# Substitutions in a minibinder against a trigger factor C-terminal domain-containing protein

Target, a trigger factor C-terminal domain-containing protein from the Parcubacteria group: MSQKEVIQQFVDELIKQASLDDLPGELLDEQKKNLLAEVERRLGLAVARHLEGEDLDELSRLLETEDIETETLLEFFRSKVANFDELVKETLTKFATEFLQSFPAEIKV

Starting minibinder, 92 residues: SKEILKKYAKLLVAQALLFAEVIIEMYPDSKKNKELKKLKDKIKSEKVVDLKEVIKLLDITIEIIEEDPNGLKSFLKTAKYYIKALEKILAQ

Here is the predicted structure of the unmutated complex.
């Protein structure tokens, strides 16, 4: 299963928990894409906060390499970020909590 | 109908608040950071949300992004490559 599919399943579950799955597909699909992008931003920010400037420079150089091996990127993240897998889990859990708590009870124009 | 539109508007408010939080974290040195955080916290605490305030929230986020458009672009590039790496790992 690709990472995009994993994050997509996470977003789909959030939509269901928020009782939004009865929205018209056209409206919901656009907002699902926005939520996916926001999860990706939050994950990137969490990782970047654990990297120092030297590490960010090294990451930039690695990402400019064509055909970089996936294991190389994973090893880089795990070597620089203590408890990397737990950081990812915490980030997703925090995002879910914040999303579900950000709905207003009512709207006025 | 009206109930669907209300539900959609509530989703848009939630997403705007989430986006504002990312911008606050990405641009800690922006002179508009305090103003954005103050408005975000105000809207988040309200049970009845005025969409005019949400529009103002988005205007402030756009103003901050326009101060340093390369900052957001660089961050999104890094996040994209991180997710691509995870995709390859999880696909095995």
């Amino acid at each position: 299963m690709s990472q995009k599919e994993v994050i997509q399943q996470f977003v789909d579950e959030l939509i269901k928990q928020a009782s939004l799955d009865d929205l018209p597909g056209e409206l919901l699909d656009e907002q699902k894409k926005n939520l996916l992008a926001e999860v990706e931003r939050r994950l990137g920010l969490a990782v970047a906060r654990h990297l120092e400037g030297e590490d960010l420079d090294e990451l930039s150089r690695l990402l400019e390499t064509e055909d970089i091996e996936t294991e190389t990127l994973l090893e880089f993240f795990r070597s620089k970020v203590a408890n990397f897998d737990e950081l990812v889990k915490e980030t997703l859990t925090k995002f879910a909590t914040e999303f579900l708590q950000s709905f207003p009870a009512e709207i006025k124009v | 109908s009206k109930e669907i539109l209300k539900k959609y508007a509530k989703l848009l408010v939630a997403q705007a608040l989430l986006f504002a939080e990312v911008i606050i974290e990405m641009y800690p040195d922006s002179k508009k950071n305090k103003e954005l955080k103050k408005l975000k916290d105000k809207i988040k605490s309200e049970k009845v949300v005025d969409l005019k305030e949400v529009i103002k929230l988005l205007d402030i986020t756009i103003e901050i992004i326009e101060e340093d458009p390369n900052g957001l672009k660089s961050f999104l590039k890094t996040a994209k490559y991180y997710i691509k790496a995870l995709e390859k790992i999880l696909a095995q």

In the starting complex, binder helix 1 lay along a hydrophobic surface that included target Leu20, Leu35, Phe95, Phe99 and Phe103. A short binder strand paired with target residues 106–108, and helix 4 made further contacts. All structures and binding outcomes here were predicted computationally, and none was measured. Each round modified the baseline, the best design up to that point.

## Round 1

Phe19→Asn + Thr61→Ala + Leu90→Ile improved predicted binding and became the baseline. Binder Phe19 had packed against target Arg41, whereas Asn19 only grazed Glu38 and Arg41. A polar side chain may suit that charged patch, but with neither Ala61 nor Ile90 engaging the target, the contacts did not explain the gain.

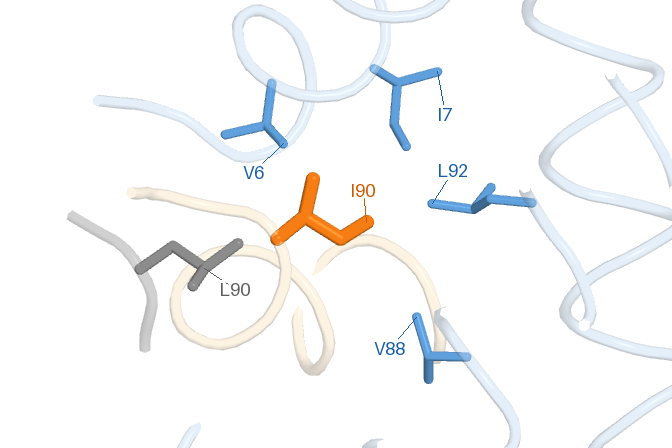
Leu90→Ile is shown with the old binder laid onto the new pose, the old side chain gray, the new one orange, and target Val6, Ile7, Val88 and Leu92 blue. Throughout, dashed lines are the polar contacts of just the one model drawn; the description keeps to bonds found in a majority of the models.

## Round 2

Tyr81→Trp + Leu86→Met left predicted binding unchanged and was not kept. In this baseline, neither helix 4 position held a lasting contact with the target, and the new side chains added none.

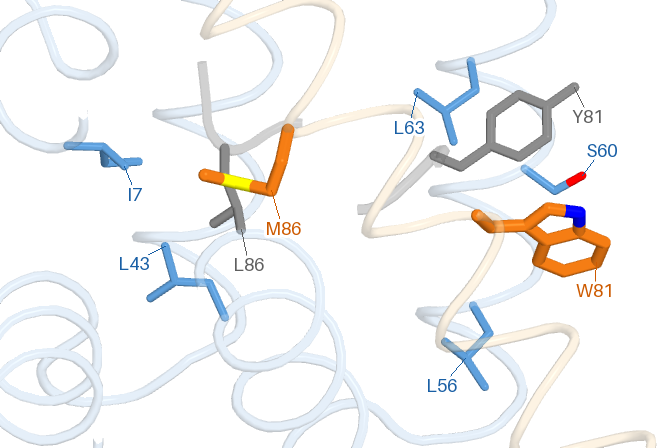
Tyr81→Trp + Leu86→Met is overlaid in the new pose with target Ile7, Leu43, Leu56 and Leu63.

## Round 3

Glu87→Leu + Ile90→Asn was predicted to be neutral, so the baseline stood. Both positions stayed off the interface. Elsewhere, binder Lys52 lost its hydrogen bond to the backbone of target Val109 at no evident cost.

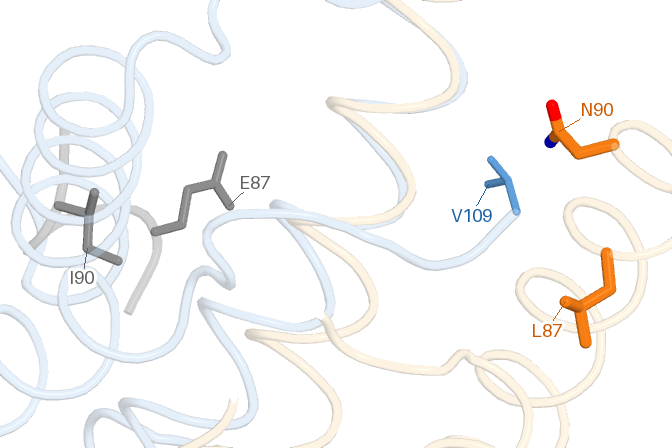
Glu87→Leu + Ile90→Asn is overlaid in the new pose with target Val109.

## Round 4

Leu18→Ala + Tyr82→His reduced predicted binding and was discarded. Binder Leu18 had packed against target Phe95, Glu98 and Phe99, while alanine kept only the backbone hydrogen bond to Arg42. Losing this largely hydrophobic packing was the likelier cause, since position 82 merely gained a faint contact with target Glu30.

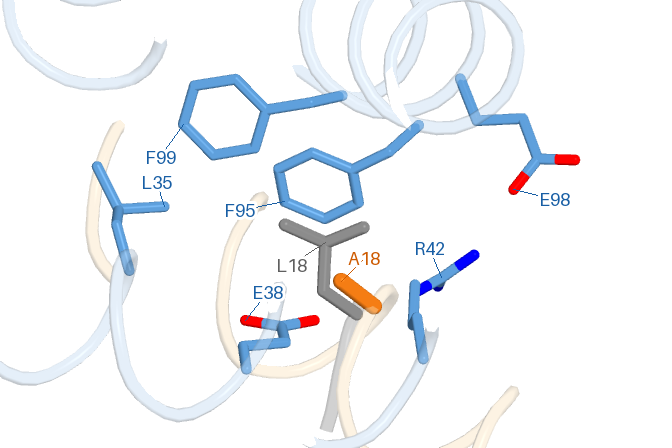
Leu18→Ala is shown with target Arg42, Phe95, Glu98 and Phe99.

## Round 5

Gln15→Glu + Thr78→Ser was predicted to be beneficial, and both substitutions entered the baseline. Binder Glu15 rested on target Gln31 and Leu35 just as glutamine had, and position 78 stayed out of contact. The substitution at 15 added a negative charge with little change in shape, but the contacts offered no reason for the gain.

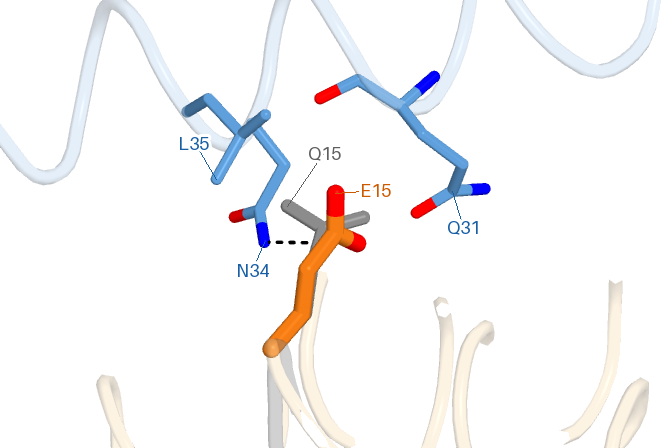
Gln15→Glu is shown with target Gln31, Asn34 and Leu35.

## Round 6

Ile4→Glu + Phe75→Leu was expected to hurt binding and was dropped. Binder Ile4 had touched target Pro24, and Glu4 lay against both Leu23 and Pro24, a nonpolar surface that probably suited a carboxylate poorly. Nearby, binder Lys7 lost packing with target Leu20 and Asp22, as did binder Tyr8 with target Leu23. The new Leu75 reached target Leu45.

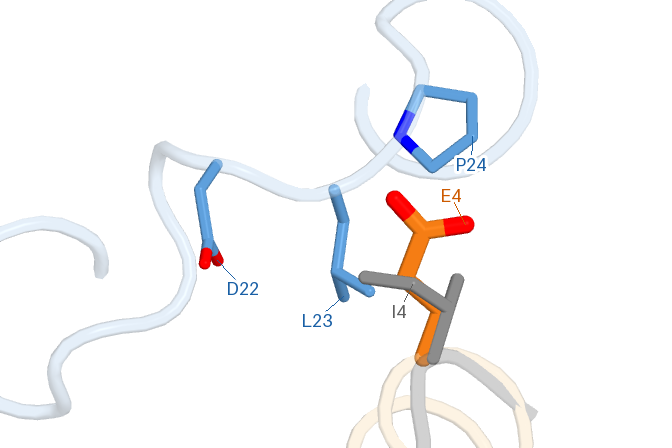
Ile4→Glu is shown with target Asp22, Leu23 and Pro24.

## Round 7

With Tyr8→Phe + Leu12→Val + Leu17→Phe, predicted binding was reduced and the baseline held. Lacking the hydroxyl, binder Phe8 could not hydrogen-bond to target Gln31, and it also lost contact with Leu23. The shorter Val12 drew back from target Gln31, while Phe17 kept the contact with target Ser102. A looser fit around Gln31 may have been responsible.

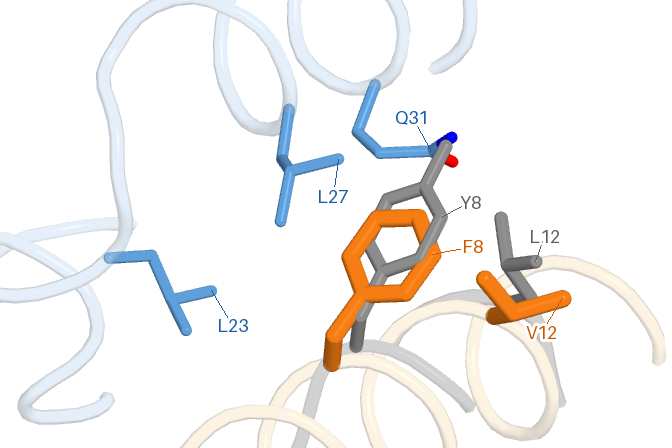
Tyr8→Phe + Leu12→Val is shown with target Leu23, Leu27 and Gln31.

## Round 8

The Leu11→Met + Asp50→Gln variant was expected to be a weaker binder and was set aside. Binder Leu11 had sat among target Leu20, Gln31, Phe99 and Phe103, and methionine lost both aromatic rings. Position 50 still touched target Lys108, which suggested that the poorer fit of the unbranched methionine mattered more.

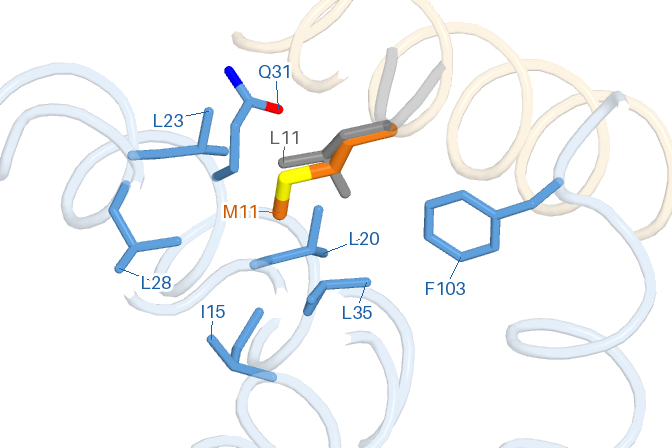
Leu11→Met is shown with target Leu20, Gln31, Leu35 and Phe103.

## Round 9

Glu15→Gln + Val22→Glu was predicted to be deleterious and was not retained. Binder Val22 had packed against target Glu38 and Arg42. Its replacement formed a salt bridge with target Arg41 but came close to Glu38, where repulsion may have offset that gain. Binder Gln15 traded packing for a hydrogen bond to target Gln31, and this partial reversal of round 5 may also have contributed.

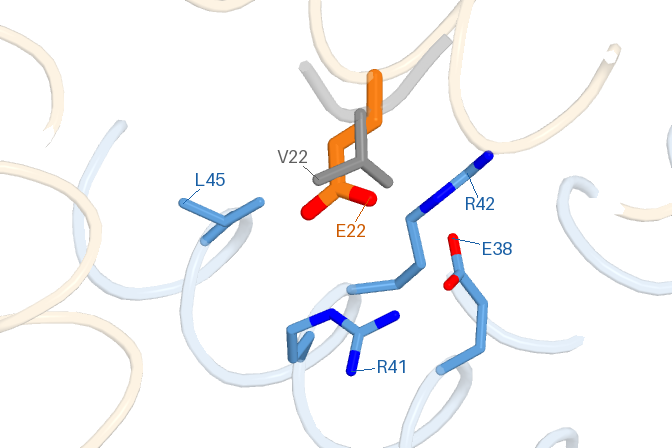
Val22→Glu is shown with target Glu38, Arg41, Arg42 and Leu45.

## Round 10

Phe75→Leu + Glu87→Lys improved predicted binding and became the baseline. The pose shifted, and binder Leu75 packed against target Arg41 where phenylalanine had been disengaged. Binder Ile4, Val22 and Leu72 gained contacts with target Asp22, Leu45 and Leu63, respectively, although binder Tyr8 lost its hydrogen bond to target Gln31. Because Lys87 made no contact and Leu75 had also featured in round 6, neither substitution could be credited alone.

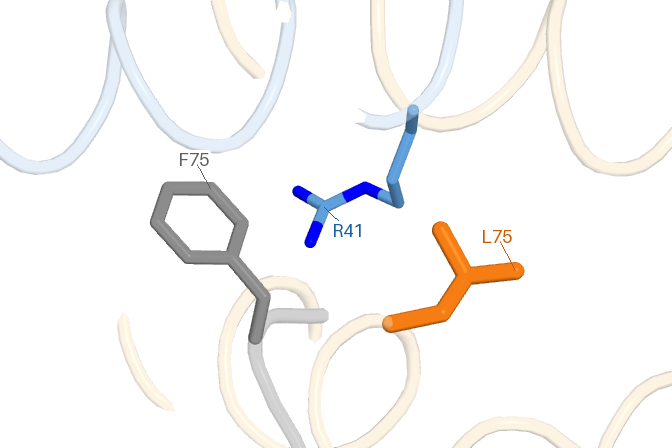
Phe75→Leu is overlaid in the new pose with target Arg41.

## Round 11

After Leu51→Ile + Ser74→Thr, predicted binding was unchanged, as was the baseline. Binder Ile51 lost packing with target Ile107 but kept its backbone pairing with Lys108. Binder Thr74 added a hydrogen bond to the backbone of target Leu63 and touched Glu64, so gains and losses may have cancelled.

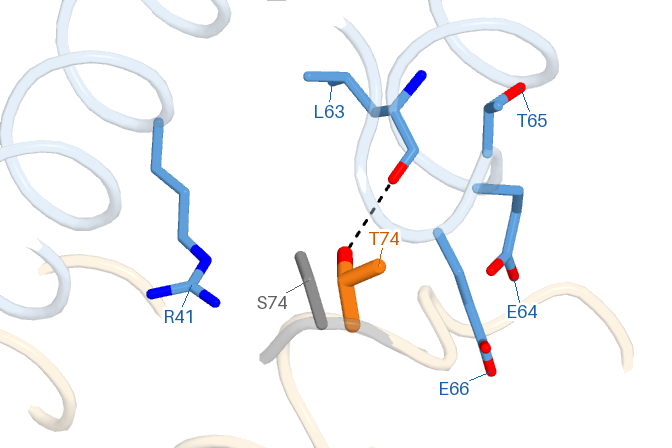
Ser74→Thr is shown with target Arg41, Leu63 and Glu64.

## Round 12

Leu12→Gln + Val49→Trp + Ser74→Asp sharply reduced predicted binding and was rejected. Each new residue gained a contact: Gln12 a hydrogen bond to target Gln31, Trp49 packing with target Ser102, and Asp74 a salt bridge to target Arg41 in place of a backbone hydrogen bond. However, binder Lys7 and Ala9 lost packing. The bulky tryptophan may have disturbed helix 1, but the contacts did not account for so large a drop.

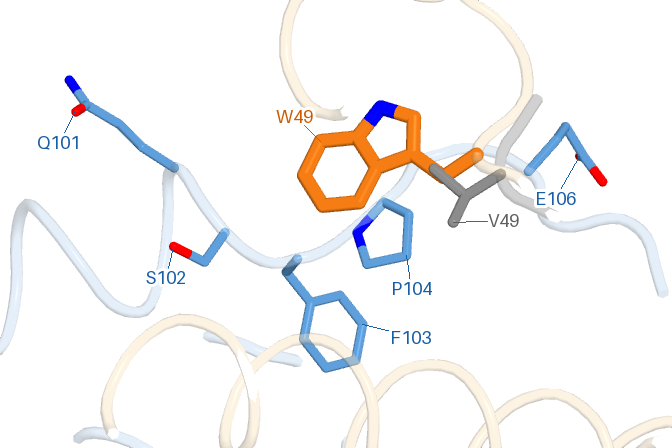
Val49→Trp is shown with target Ser102, Pro104 and Glu106.

## Round 13

Val22→Trp + Met26→Leu was expected to hurt binding and was not adopted. Position 22 still touched target Arg42 and Leu45, and position 26 still touched Leu45. Although new contacts formed elsewhere, binder Glu25, Ser74 and Tyr82 lost theirs with target Leu45, Arg41 and Asn34, respectively, perhaps to accommodate the large indole ring.

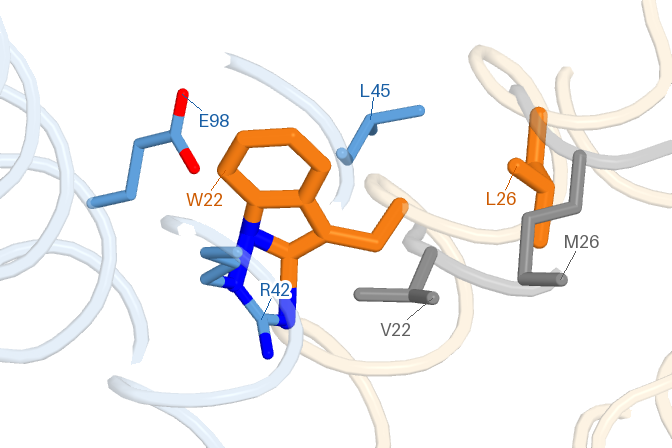
Val22→Trp + Met26→Leu is shown with target Arg42, Leu45 and Glu98.

## Round 14

Leu51→Ala + Ser74→Pro + Tyr82→His was predicted to be neutral and was not carried forward. Binder Ala51 kept its backbone bond to target Lys108, consistent with strand pairing mattering more than this side chain. Binder Pro74 exchanged the hydrogen bond to target Arg41 for packing with Glu64 and Glu66, while position 82 lost its hydrogen bond to target Glu38.

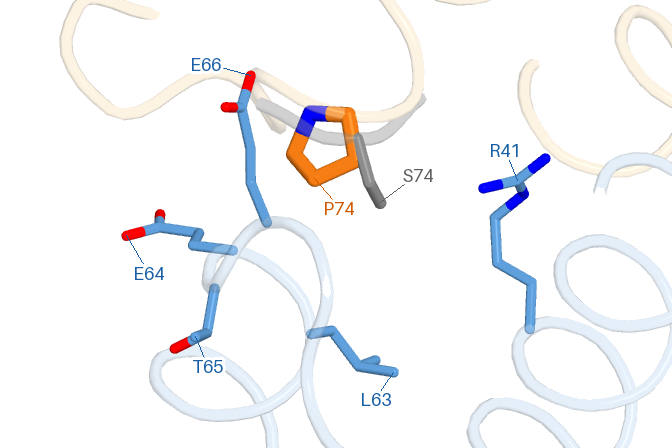
Ser74→Pro is shown with target Arg41, Glu64 and Glu66.

## Round 15

Leu11→Asn + Asn70→Leu gave what was expected to be a weaker binder, leaving the baseline in place. Binder Asn11 lost target Phe99 and put a polar amide in a mostly hydrophobic pocket. Position 70 only brushed target Glu64 before and after. As in round 8, reduced aromatic packing was the probable cause.

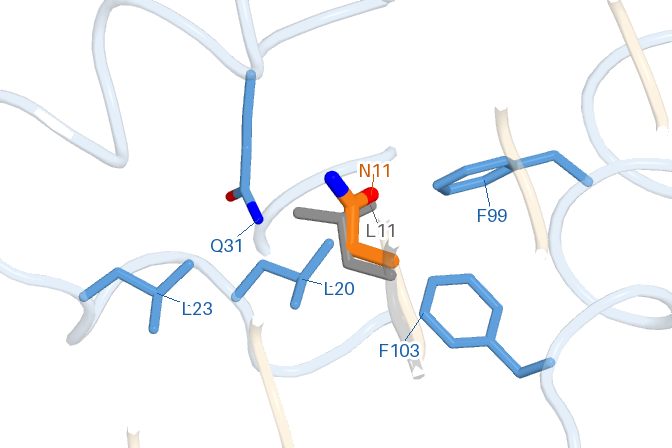
Leu11→Asn is shown with target Leu20, Gln31, Phe99 and Phe103.

## Round 16

Glu25→Ala + Lys52→Ile + Ile90→Met made no clear difference to predicted binding and was not kept. Position 25 lost its salt bridge to target Arg49, and position 52 its hydrogen bond to target Val109, which binder Met90 still touched. These polar contacts apparently contributed little, perhaps because water competes for them.

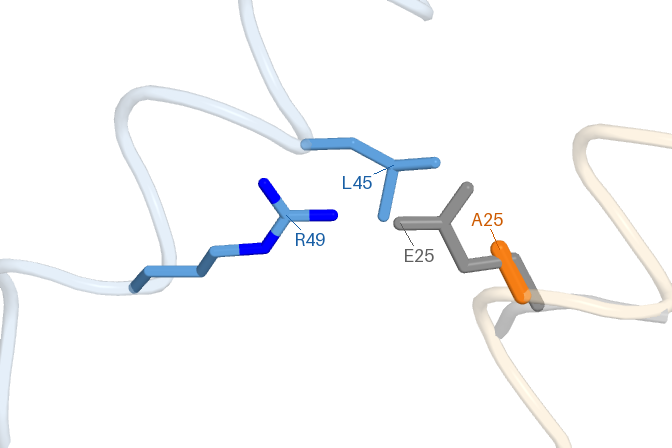
Glu25→Ala is shown with target Leu45 and Arg49.

## Round 17

Lys7→Arg + Asn70→Leu + Ser78→Arg was predicted to be deleterious and was discarded. Binder Arg7 preserved the bonds to target Ser19 and Asp22 but lost packing with Leu20. Binder Arg78 lost serine's hydrogen bond to target Arg41 and brought a like charge to that region. Either could have mattered, as could Leu70, which was out of contact but was also present in round 15.

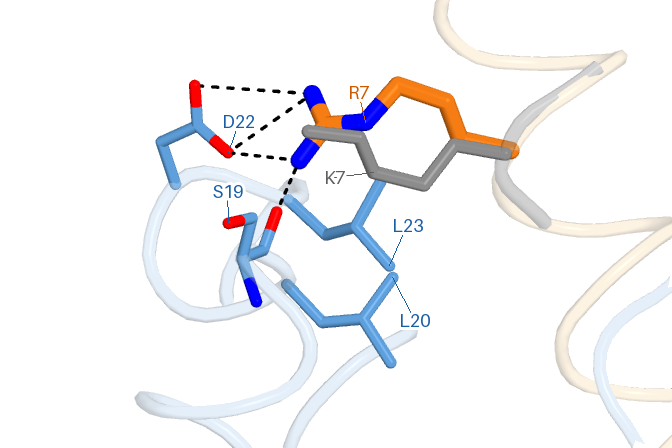
Lys7→Arg is shown with target Ser19, Leu20, Asp22 and Leu23.

## Round 18

Lys10→Tyr + Ala14→Val + Val22→Ile left predicted binding unchanged, and the baseline stood. Binder Tyr10 added packing with target Glu106 and Ile107, Val14 kept alanine's partners, and Ile22 exchanged target Leu45 for Arg41. Losses elsewhere, including the contact between binder Leu11 and target Phe103, may have balanced the additions.

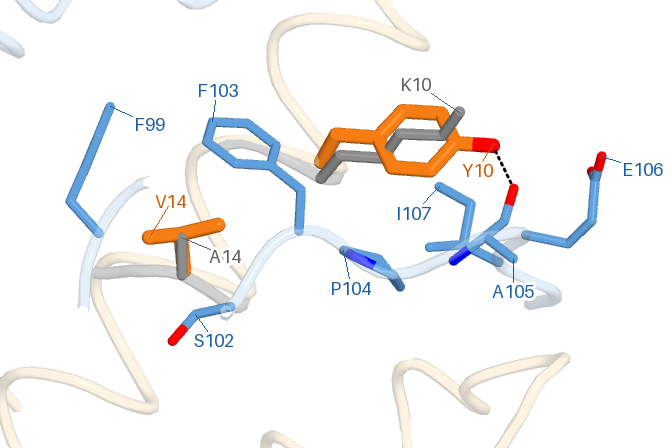
Lys10→Tyr + Ala14→Val is shown with target Phe99, Phe103, Pro104, Glu106 and Ile107.

## Final design and target preferences

The best design came from round 10: SKEILKKYAKLLVAEALLNAEVIIEMYPDSKKNKELKKLKDKIKSEKVVDLKEVIKLLDIAIEIIEEDPNGLKSLLKSAKYYIKALKKIIAQ

It carried Phe19→Asn + Thr61→Ala + Leu90→Ile from round 1, Gln15→Glu + Thr78→Ser from round 5, and Phe75→Leu + Glu87→Lys from round 10. Predicted binding was greatly improved over the start, and the interface was modelled with confidence.

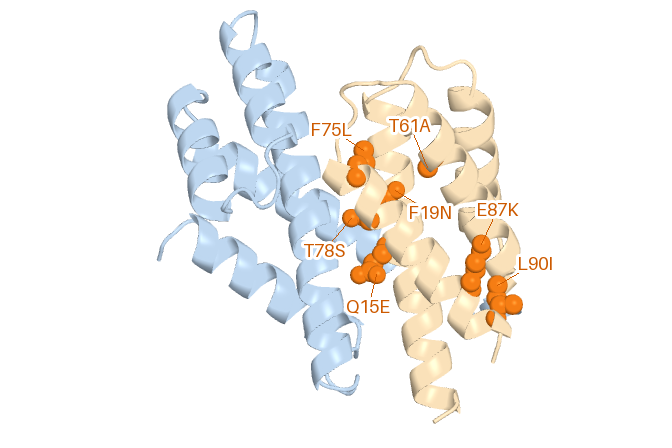
The final complex is shown with the target pale blue, the binder pale orange, and side chains that differ from the start as orange spheres.

No substitution was tested alone, so preferences at single positions remained inferences. The predictions favored a helix anchored by leucines at binder positions 11 and 18, against target Phe95, Phe99 and Phe103. They also favored a nonpolar residue at binder position 4, lysine at 7, tyrosine at 8, glutamate at 15, and valine or isoleucine at 22. Binder residues 47–51 supplied backbone pairing, with compact valine preferred at 49 and more latitude at 51. On helix 4, the favored design placed Leu75 and a small, hydrogen-bonding Ser78 against target Arg41.

The predictions disfavored designs that shortened binder Leu18, replaced Leu11, or carried acidic residues at 4 or 22, tryptophan at 22 or 49, or arginine at 7 and 78. Overall, they favored preserving close hydrophobic packing over adding bulk or new salt bridges.